# Reshaping a minibinder against an immunity protein 30 domain

The binder covers a mostly helical surface on an immunity protein 30 domain-containing protein from Bacteroidales. This surface combines aromatic side chains, a run of acidic residues and an adjoining asparagine-bearing loop.

Target sequence: MNTNEIISKINNANLQSQEDLQKVESDLIIQDNTLIEPLFKLLERFPFFNFGNPGNIVRYLERFANEVYVPLLYDSVRREPTEYNVWMVNRYLNTLDNTEKAEGIMILEEALQKDIDEGVKEWINDFLEEQKDE

Starting binder, 69 residues: QRLSRAEENLDEYIEVFKEIEPEFRGRELTEEFFEEFKKAVNRKLRKKGYMSLNYEEVLELYEEVKALQ

A model of the two together, with the target as the first chain:
Amino acid sequence: MNTNEIISKINNANLQSQEDLQKVESDLIIQDNTLIEPLFKLLERFPFFNFGNPGNIVRYLERFANEVYVPLLYDSVRREPTEYNVWMVNRYLNTLDNTEKAEGIMILEEALQKDIDEGVKEWINDFLEEQKDE
Amino acid sequence: QRLSRAEENLDEYIEVFKEIEPEFRGRELTEEFFEEFKKAVNRKLRKKGYMSLNYEEVLELYEEVKALQ
């Protein structure tokens, strides 16, 4: 299956079971930058689906170099804050010196201003509290 | 099924529950109790690098841990 076919499969995926997720995950063999945005949009389309802890989608995305990964992660949160993408921001912030955290903190603060799930808001507030205590 | 998000690391989640539970002994099992318990558990889970639990997951795991005792 070529990259364009994999992208189409991701974009058209309807996740109703873990078997549906496994079909998408089976194509994630080679690191390909063009899959990053489609996978973030998959997380956004199914904000309450169980992708794992962190799961293979998150692991795949986090293997990319930060200069490619982080801008697209922040774009994802700006589009639609979810449990997974805000948690991924926090995981990234934990790798940074405090002097480098300003943009990620701003992304989370902007997400709080949106009309989003109350559980996601709770997580964002918890993350911000922890990052400020460091 | 409900605990599937914790499944990969279930032993670690159970350990966190066992570490936190003594701080809450003698408390009435109300919604307020489970919200406070959730916050305490989630704080420790985050320090360990694990995904936080929602309210329903906390209830389910709490029942499972109590059944093991």

All structures and binding effects here are computed estimates, and none has been tested experimentally. Each mutant is made from, and compared with, the parent sequence, meaning the best design so far. Replacements are always in the binder.

## K39Y

Lys39, in binder helix 2, forms a salt bridge with target Asp126. What happens with tyrosine here?

Prediction: The replacement is expected to hurt binding and is dropped. The mutant cannot be placed reliably on the target. A bulky, neutral ring may suit this acidic patch less well than lysine's positive charge.

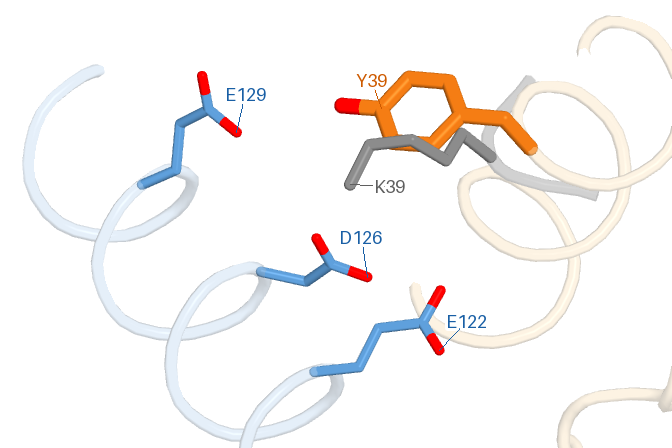
K39Y near target Glu122, Asp126 and Glu129, with the old side chain gray, the new one orange and target residues blue. These views use one predicted model apiece and draw its polar contacts as dashes; the text follows the consensus of the predictions, so the two can differ.

## A6V

Ala6, in helix 1, only grazes target Asn53. How does the larger valine fare?

Prediction: A6V is predicted to strengthen binding and enters the parent sequence. Valine also just brushes Asn53. Binder Asn9 gains a hydrogen bond to that residue, while Arg5 and Glu8 lose theirs and Lys39 loses its bridge to Asp126. These shifts do not clearly explain the gain.

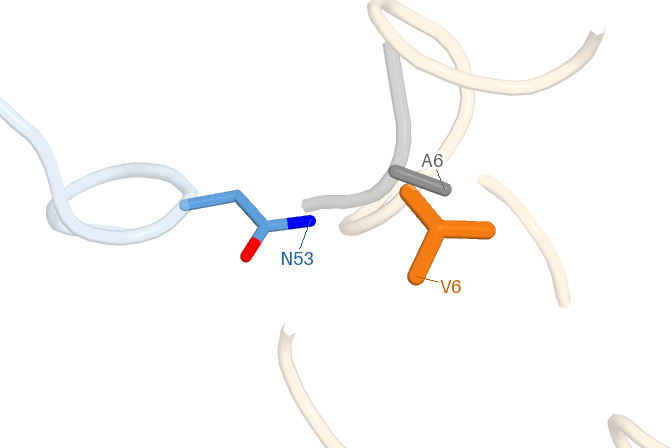
A6V beside target Asn53.

## R46M

Arg46, in helix 2, rests against target Phe127 and forms a salt bridge with Glu130. What does methionine do in its place?

Prediction: Expected affinity is essentially unchanged, so arginine stays. Met46 lies against target Asp126, Phe127 and Glu130, and its backbone hydrogen-bonds to Asn90 and Asn94. The new contacts may offset the lost salt bridge.

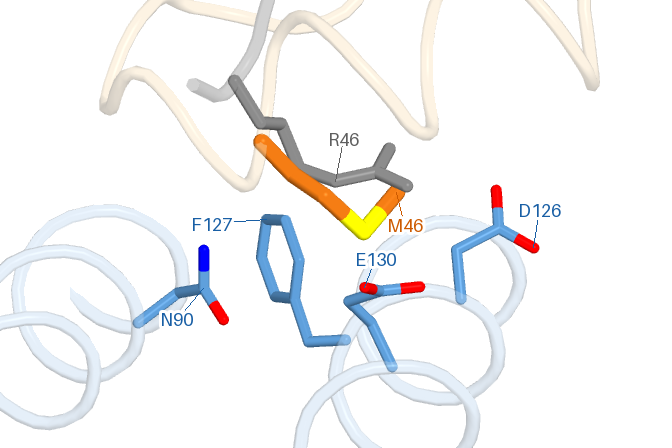
R46M with target Asn90, Asp126, Phe127 and Glu130.

## K47I and G49M

Lys47, in helix 2, has no lasting target contact, while the backbone of loop residue Gly49 hydrogen-bonds to target Arg91. What follows when both become hydrophobic?

Prediction: The pair is expected to reduce affinity sharply and is discarded. No dependable bound arrangement emerges. Methionine may crowd the loop or disfavor a backbone shape open to glycine, but the two effects cannot be separated.

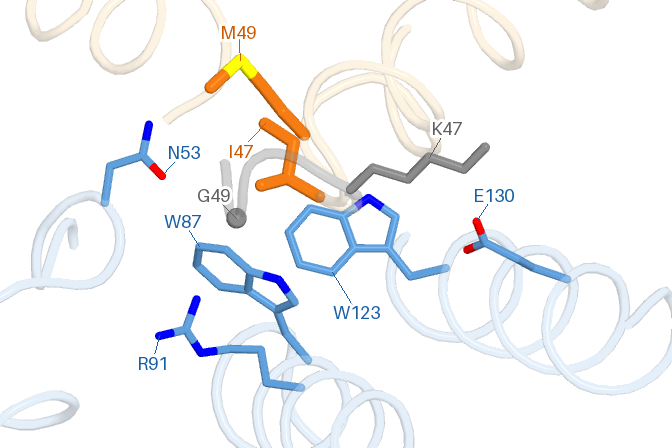
G49M and K47I laid onto the parent's pose, with target Asn53, Trp87, Arg91, Trp123 and Glu130.

## G49K

What if only Gly49, with its backbone bond to target Arg91, is replaced, this time by lysine?

Prediction: Binding is predicted to weaken, and glycine stays. The hydrogen bond disappears, and lysine only skims target Trp87 and Arg91. Charge repulsion from Arg91 may contribute, but a need for glycine's small size or flexibility would also fit the methionine mutant.

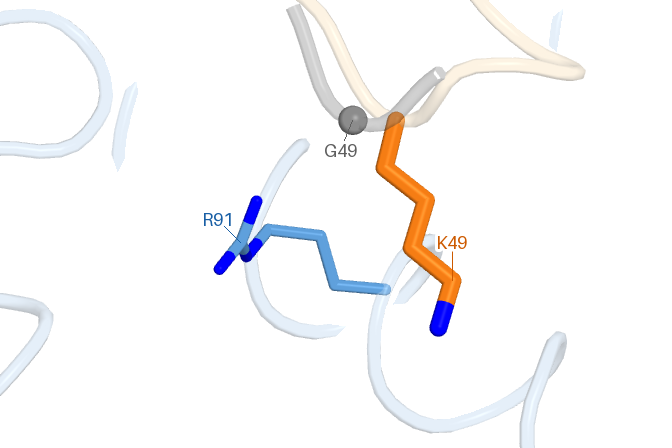
G49K beside target Arg91.

## N54L

Asn54, in the loop before binder helix 3, makes no consistent contact with the target. What does leucine do here?

Prediction: N54L is expected to enhance affinity greatly and is carried forward. Leucine settles against target Gly119, Glu122 and Trp123, probably burying nonpolar surface that asparagine leaves unused. Binder Arg5 and the Ser52 backbone also engage Trp123, and Lys38 gains a salt bridge to Asp126, although Arg46 leaves Phe127.

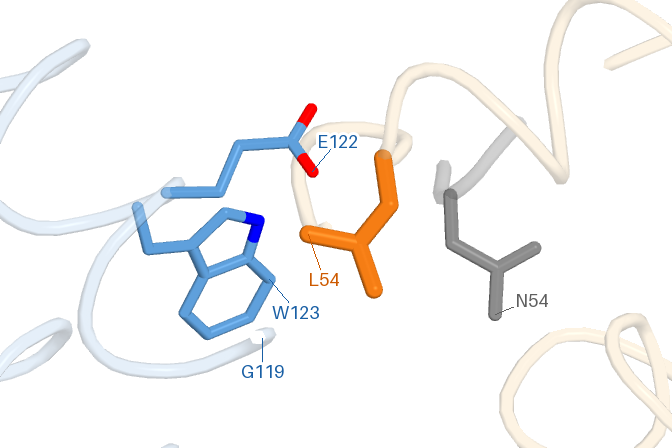
N54L with target Gly119, Glu122 and Trp123.

## M51Y

Loop residue Met51 nestles against target Tyr84, Trp87 and Trp123, and its backbone hydrogen-bonds to Asn53. How does tyrosine compare among these rings?

Prediction: This replacement is predicted to weaken binding severely, so methionine remains. Tyr51 keeps the backbone bond and both tryptophans but loses Tyr84, and binder Arg5 loses Trp123. A flexible side chain probably fits this cluster better than a rigid ring.

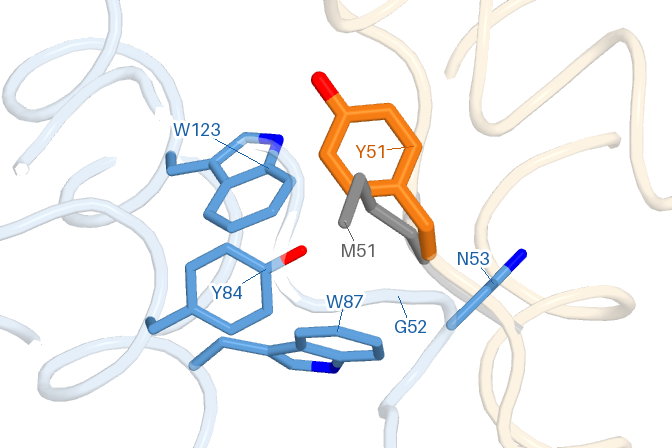
M51Y with target Gly52, Asn53, Tyr84, Trp87 and Trp123.

## K38R and K39A

In helix 2, Lys38 forms salt bridges with target Glu122 and Asp126, and Lys39 now pairs with Glu129. What happens with arginine and alanine, respectively?

Prediction: Together they are expected to hurt binding badly, and neither is kept. Arg38 retains only Asp126, and Ala39 has no stable contact. Weaker charge pairing along this helix is a likely cause, despite new bridges from binder Arg2 to target Glu83 and Asp117. Neither replacement can be blamed individually.

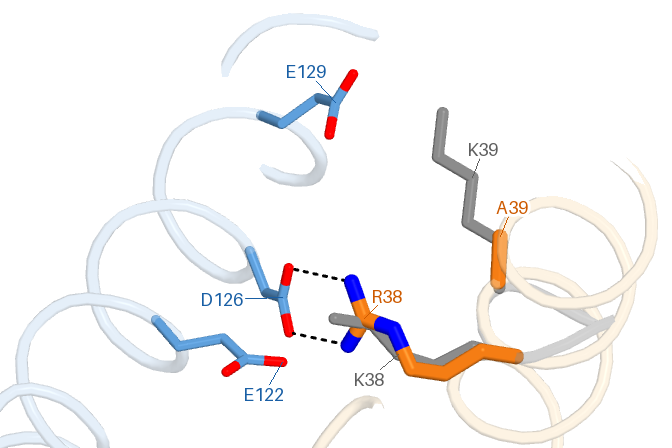
K38R and K39A with target Glu122, Asp126 and Glu129.

## R46Y and S52P

Arg46 now leans on target Glu130 and forms a salt bridge with it. Loop residue Ser52 touches target Trp123 and hydrogen-bonds to it through the backbone. How do tyrosine at 46 and proline at 52 fare?

Prediction: The pair is predicted to strengthen binding, and both join the parent sequence. Tyr46 lies against Phe127 and Glu130, while binder Arg43 takes over the salt bridge. Pro52 keeps the backbone bond and contacts target Trp87, Trp123 and Phe127. Broader packing and a stiffer loop could both contribute, but the credit cannot be divided.

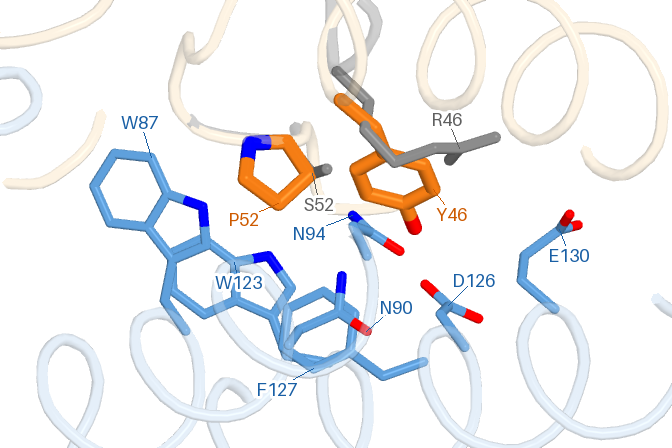
R46Y and S52P with target Trp87, Asn90, Asn94, Trp123, Asp126, Phe127 and Glu130.

## L3F

Leu3, in helix 1, has no persistent target contact. What does phenylalanine do here?

Prediction: The mutant is expected neither to help nor to hurt, and leucine stays. The ring also fails to engage the target, which probably explains the indifference.

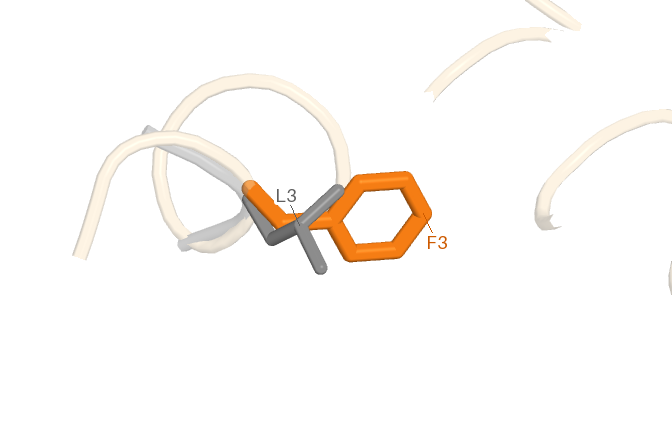
L3F, with no target residue close enough to draw.

## L3F and K44E

Like Leu3, Lys44 in helix 2 makes no regular target contact. What if L3F is combined with a charge reversal at 44?

Prediction: Expected affinity stays about level, and the parent sequence stands. Neither new side chain engages the target, though binder Arg5 gains contact with target Gly52. The charge at 44 appears to matter little.

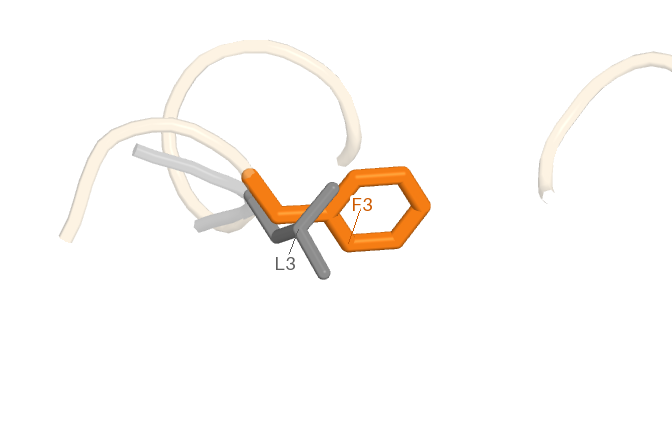
The L3F replacement in this mutant, with no target residue near enough to show.

## L3F and F37L

Phe37, also in helix 2, likewise lacks a lasting target contact. What comes of making it leucine alongside L3F?

Prediction: Binding is predicted to remain much the same, and neither replacement is adopted. Both positions stay hydrophobic and out of the interface, which may be why the swap is tolerated.

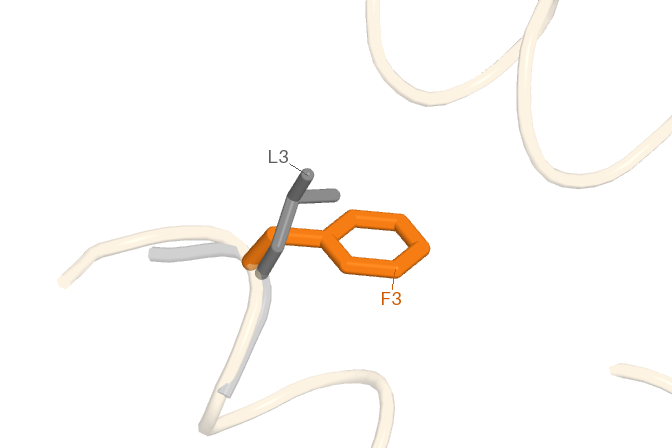
L3F in this mutant, with no target residue within drawing range.

## K47E

Lys47, in helix 2, still has no stable partner on the target. What does reversing its charge do?

Prediction: K47E is expected to reduce affinity and is set aside. Glutamate finds no partner either. Binder Tyr46 trades target Phe127 for Asn94 and Tyr50 gains Asn53, while Arg43 loses its packing against Glu130 and Pro52 its backbone bond to Trp123. Negative charge near the target's acidic residues may unsettle the pose indirectly.

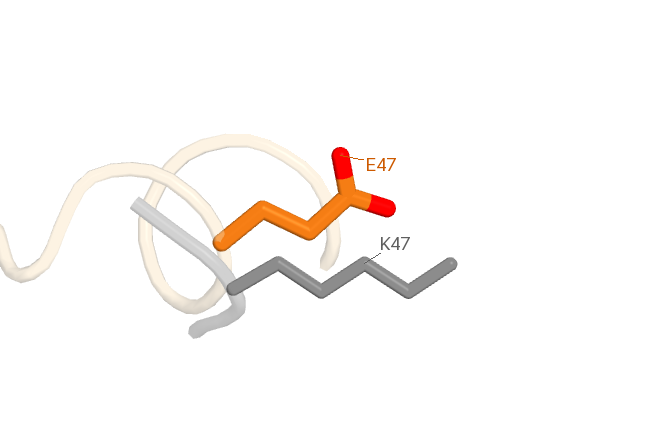
K47E, with no target residue close enough to draw.

## E8A

Glu8, in helix 1, hydrogen-bonds to target Asn50. What happens when it is shortened to alanine?

Prediction: The replacement is predicted to weaken binding, so glutamate is retained. Alanine scarcely reaches Asn50 and has no side-chain group for the hydrogen bond, a likely reason for the loss. Binder Pro52 also loses its backbone bond to Trp123, while Asn9, Tyr50 and Met51 gain packing against target Asn53.

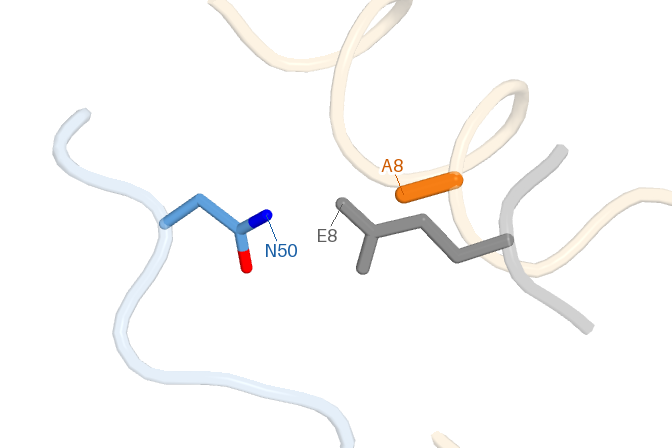
E8A beside target Asn50.

## L3P

Leu3 still has no regular contact with the target. How does proline fare this early in helix 1?

Prediction: No appreciable change in affinity is expected, and leucine remains. Proline stays clear of the target and is often tolerated in a helix's first turn. Binder Asn9, Tyr50 and Met51 gain packing against target Asn53, as with E8A, without evident benefit.

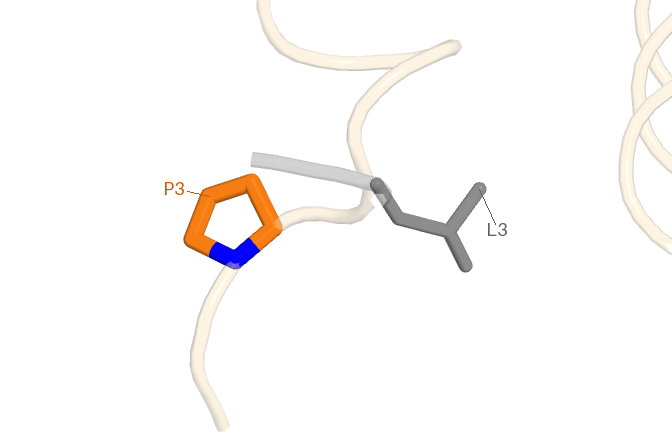
L3P with the old binder laid onto the new pose and no target residue near enough to draw.

## Y13L and P52D

Tyr13, in helix 1, hydrogen-bonds to target Asn53. Pro52 sits against target Trp87, Trp123 and Phe127, with a backbone bond to Trp123. What do leucine at 13 and aspartate at 52 do?

Prediction: A large loss of affinity is expected, and the pair is rejected. The model yields no trustworthy complex. Leucine lacks tyrosine's hydroxyl, and aspartate would bring charge into an aromatic patch, so either or both may be responsible.

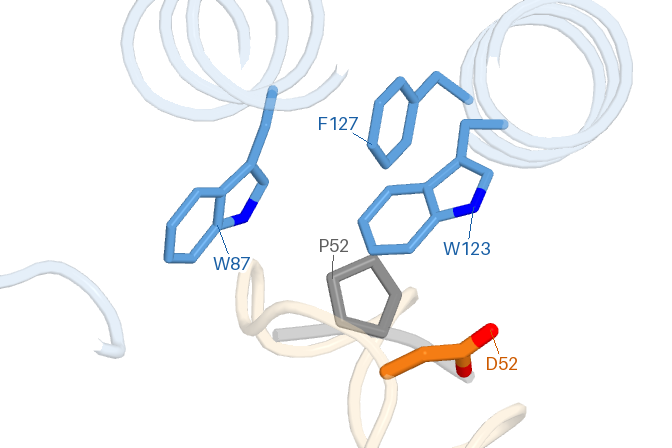
The P52D replacement with target Trp87, Trp123 and Phe127.

## The resulting design

The best design carries A6V, R46Y, S52P and N54L. It is predicted to bind far more strongly than the starting binder, and its interface is modeled with confidence.

Final sequence: QRLSRVEENLDEYIEVFKEIEPEFRGRELTEEFFEEFKKAVNRKLYKKGYMPLLYEEVLELYEEVKALQ

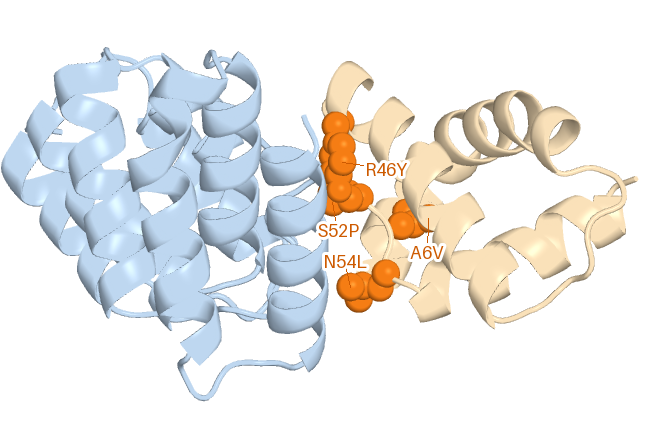
The final complex, with the target pale blue, the binder pale orange and side chains that differ from the start as orange spheres.

## What this target wants

The predictions favor a nonpolar binder loop over target Tyr84, Trp87, Trp123 and Phe127. That means flexible methionine at 51, leucine at 54, and proline at 52 together with tyrosine at 46. Glycine at 49 preserves the backbone bond to target Arg91.

Around this center, they favor positive side chains facing the acidic residues: binder Lys38, Lys39 and Arg43 meet target Glu122, Asp126, Glu129 and Glu130, while Arg2 and Arg5 meet Glu83. Binder Glu8 and Tyr13 supply hydrogen bonds to target Asn50 and Asn53. Valine at 6 is favored for unclear reasons, and positions 3, 37 and 44 tolerate the replacements tried.

The predictions argue against tyrosine at 39 or 51, a long side chain at 49, glutamate at 47 and alanine at 8, and against the pairs K38R with K39A and Y13L with P52D.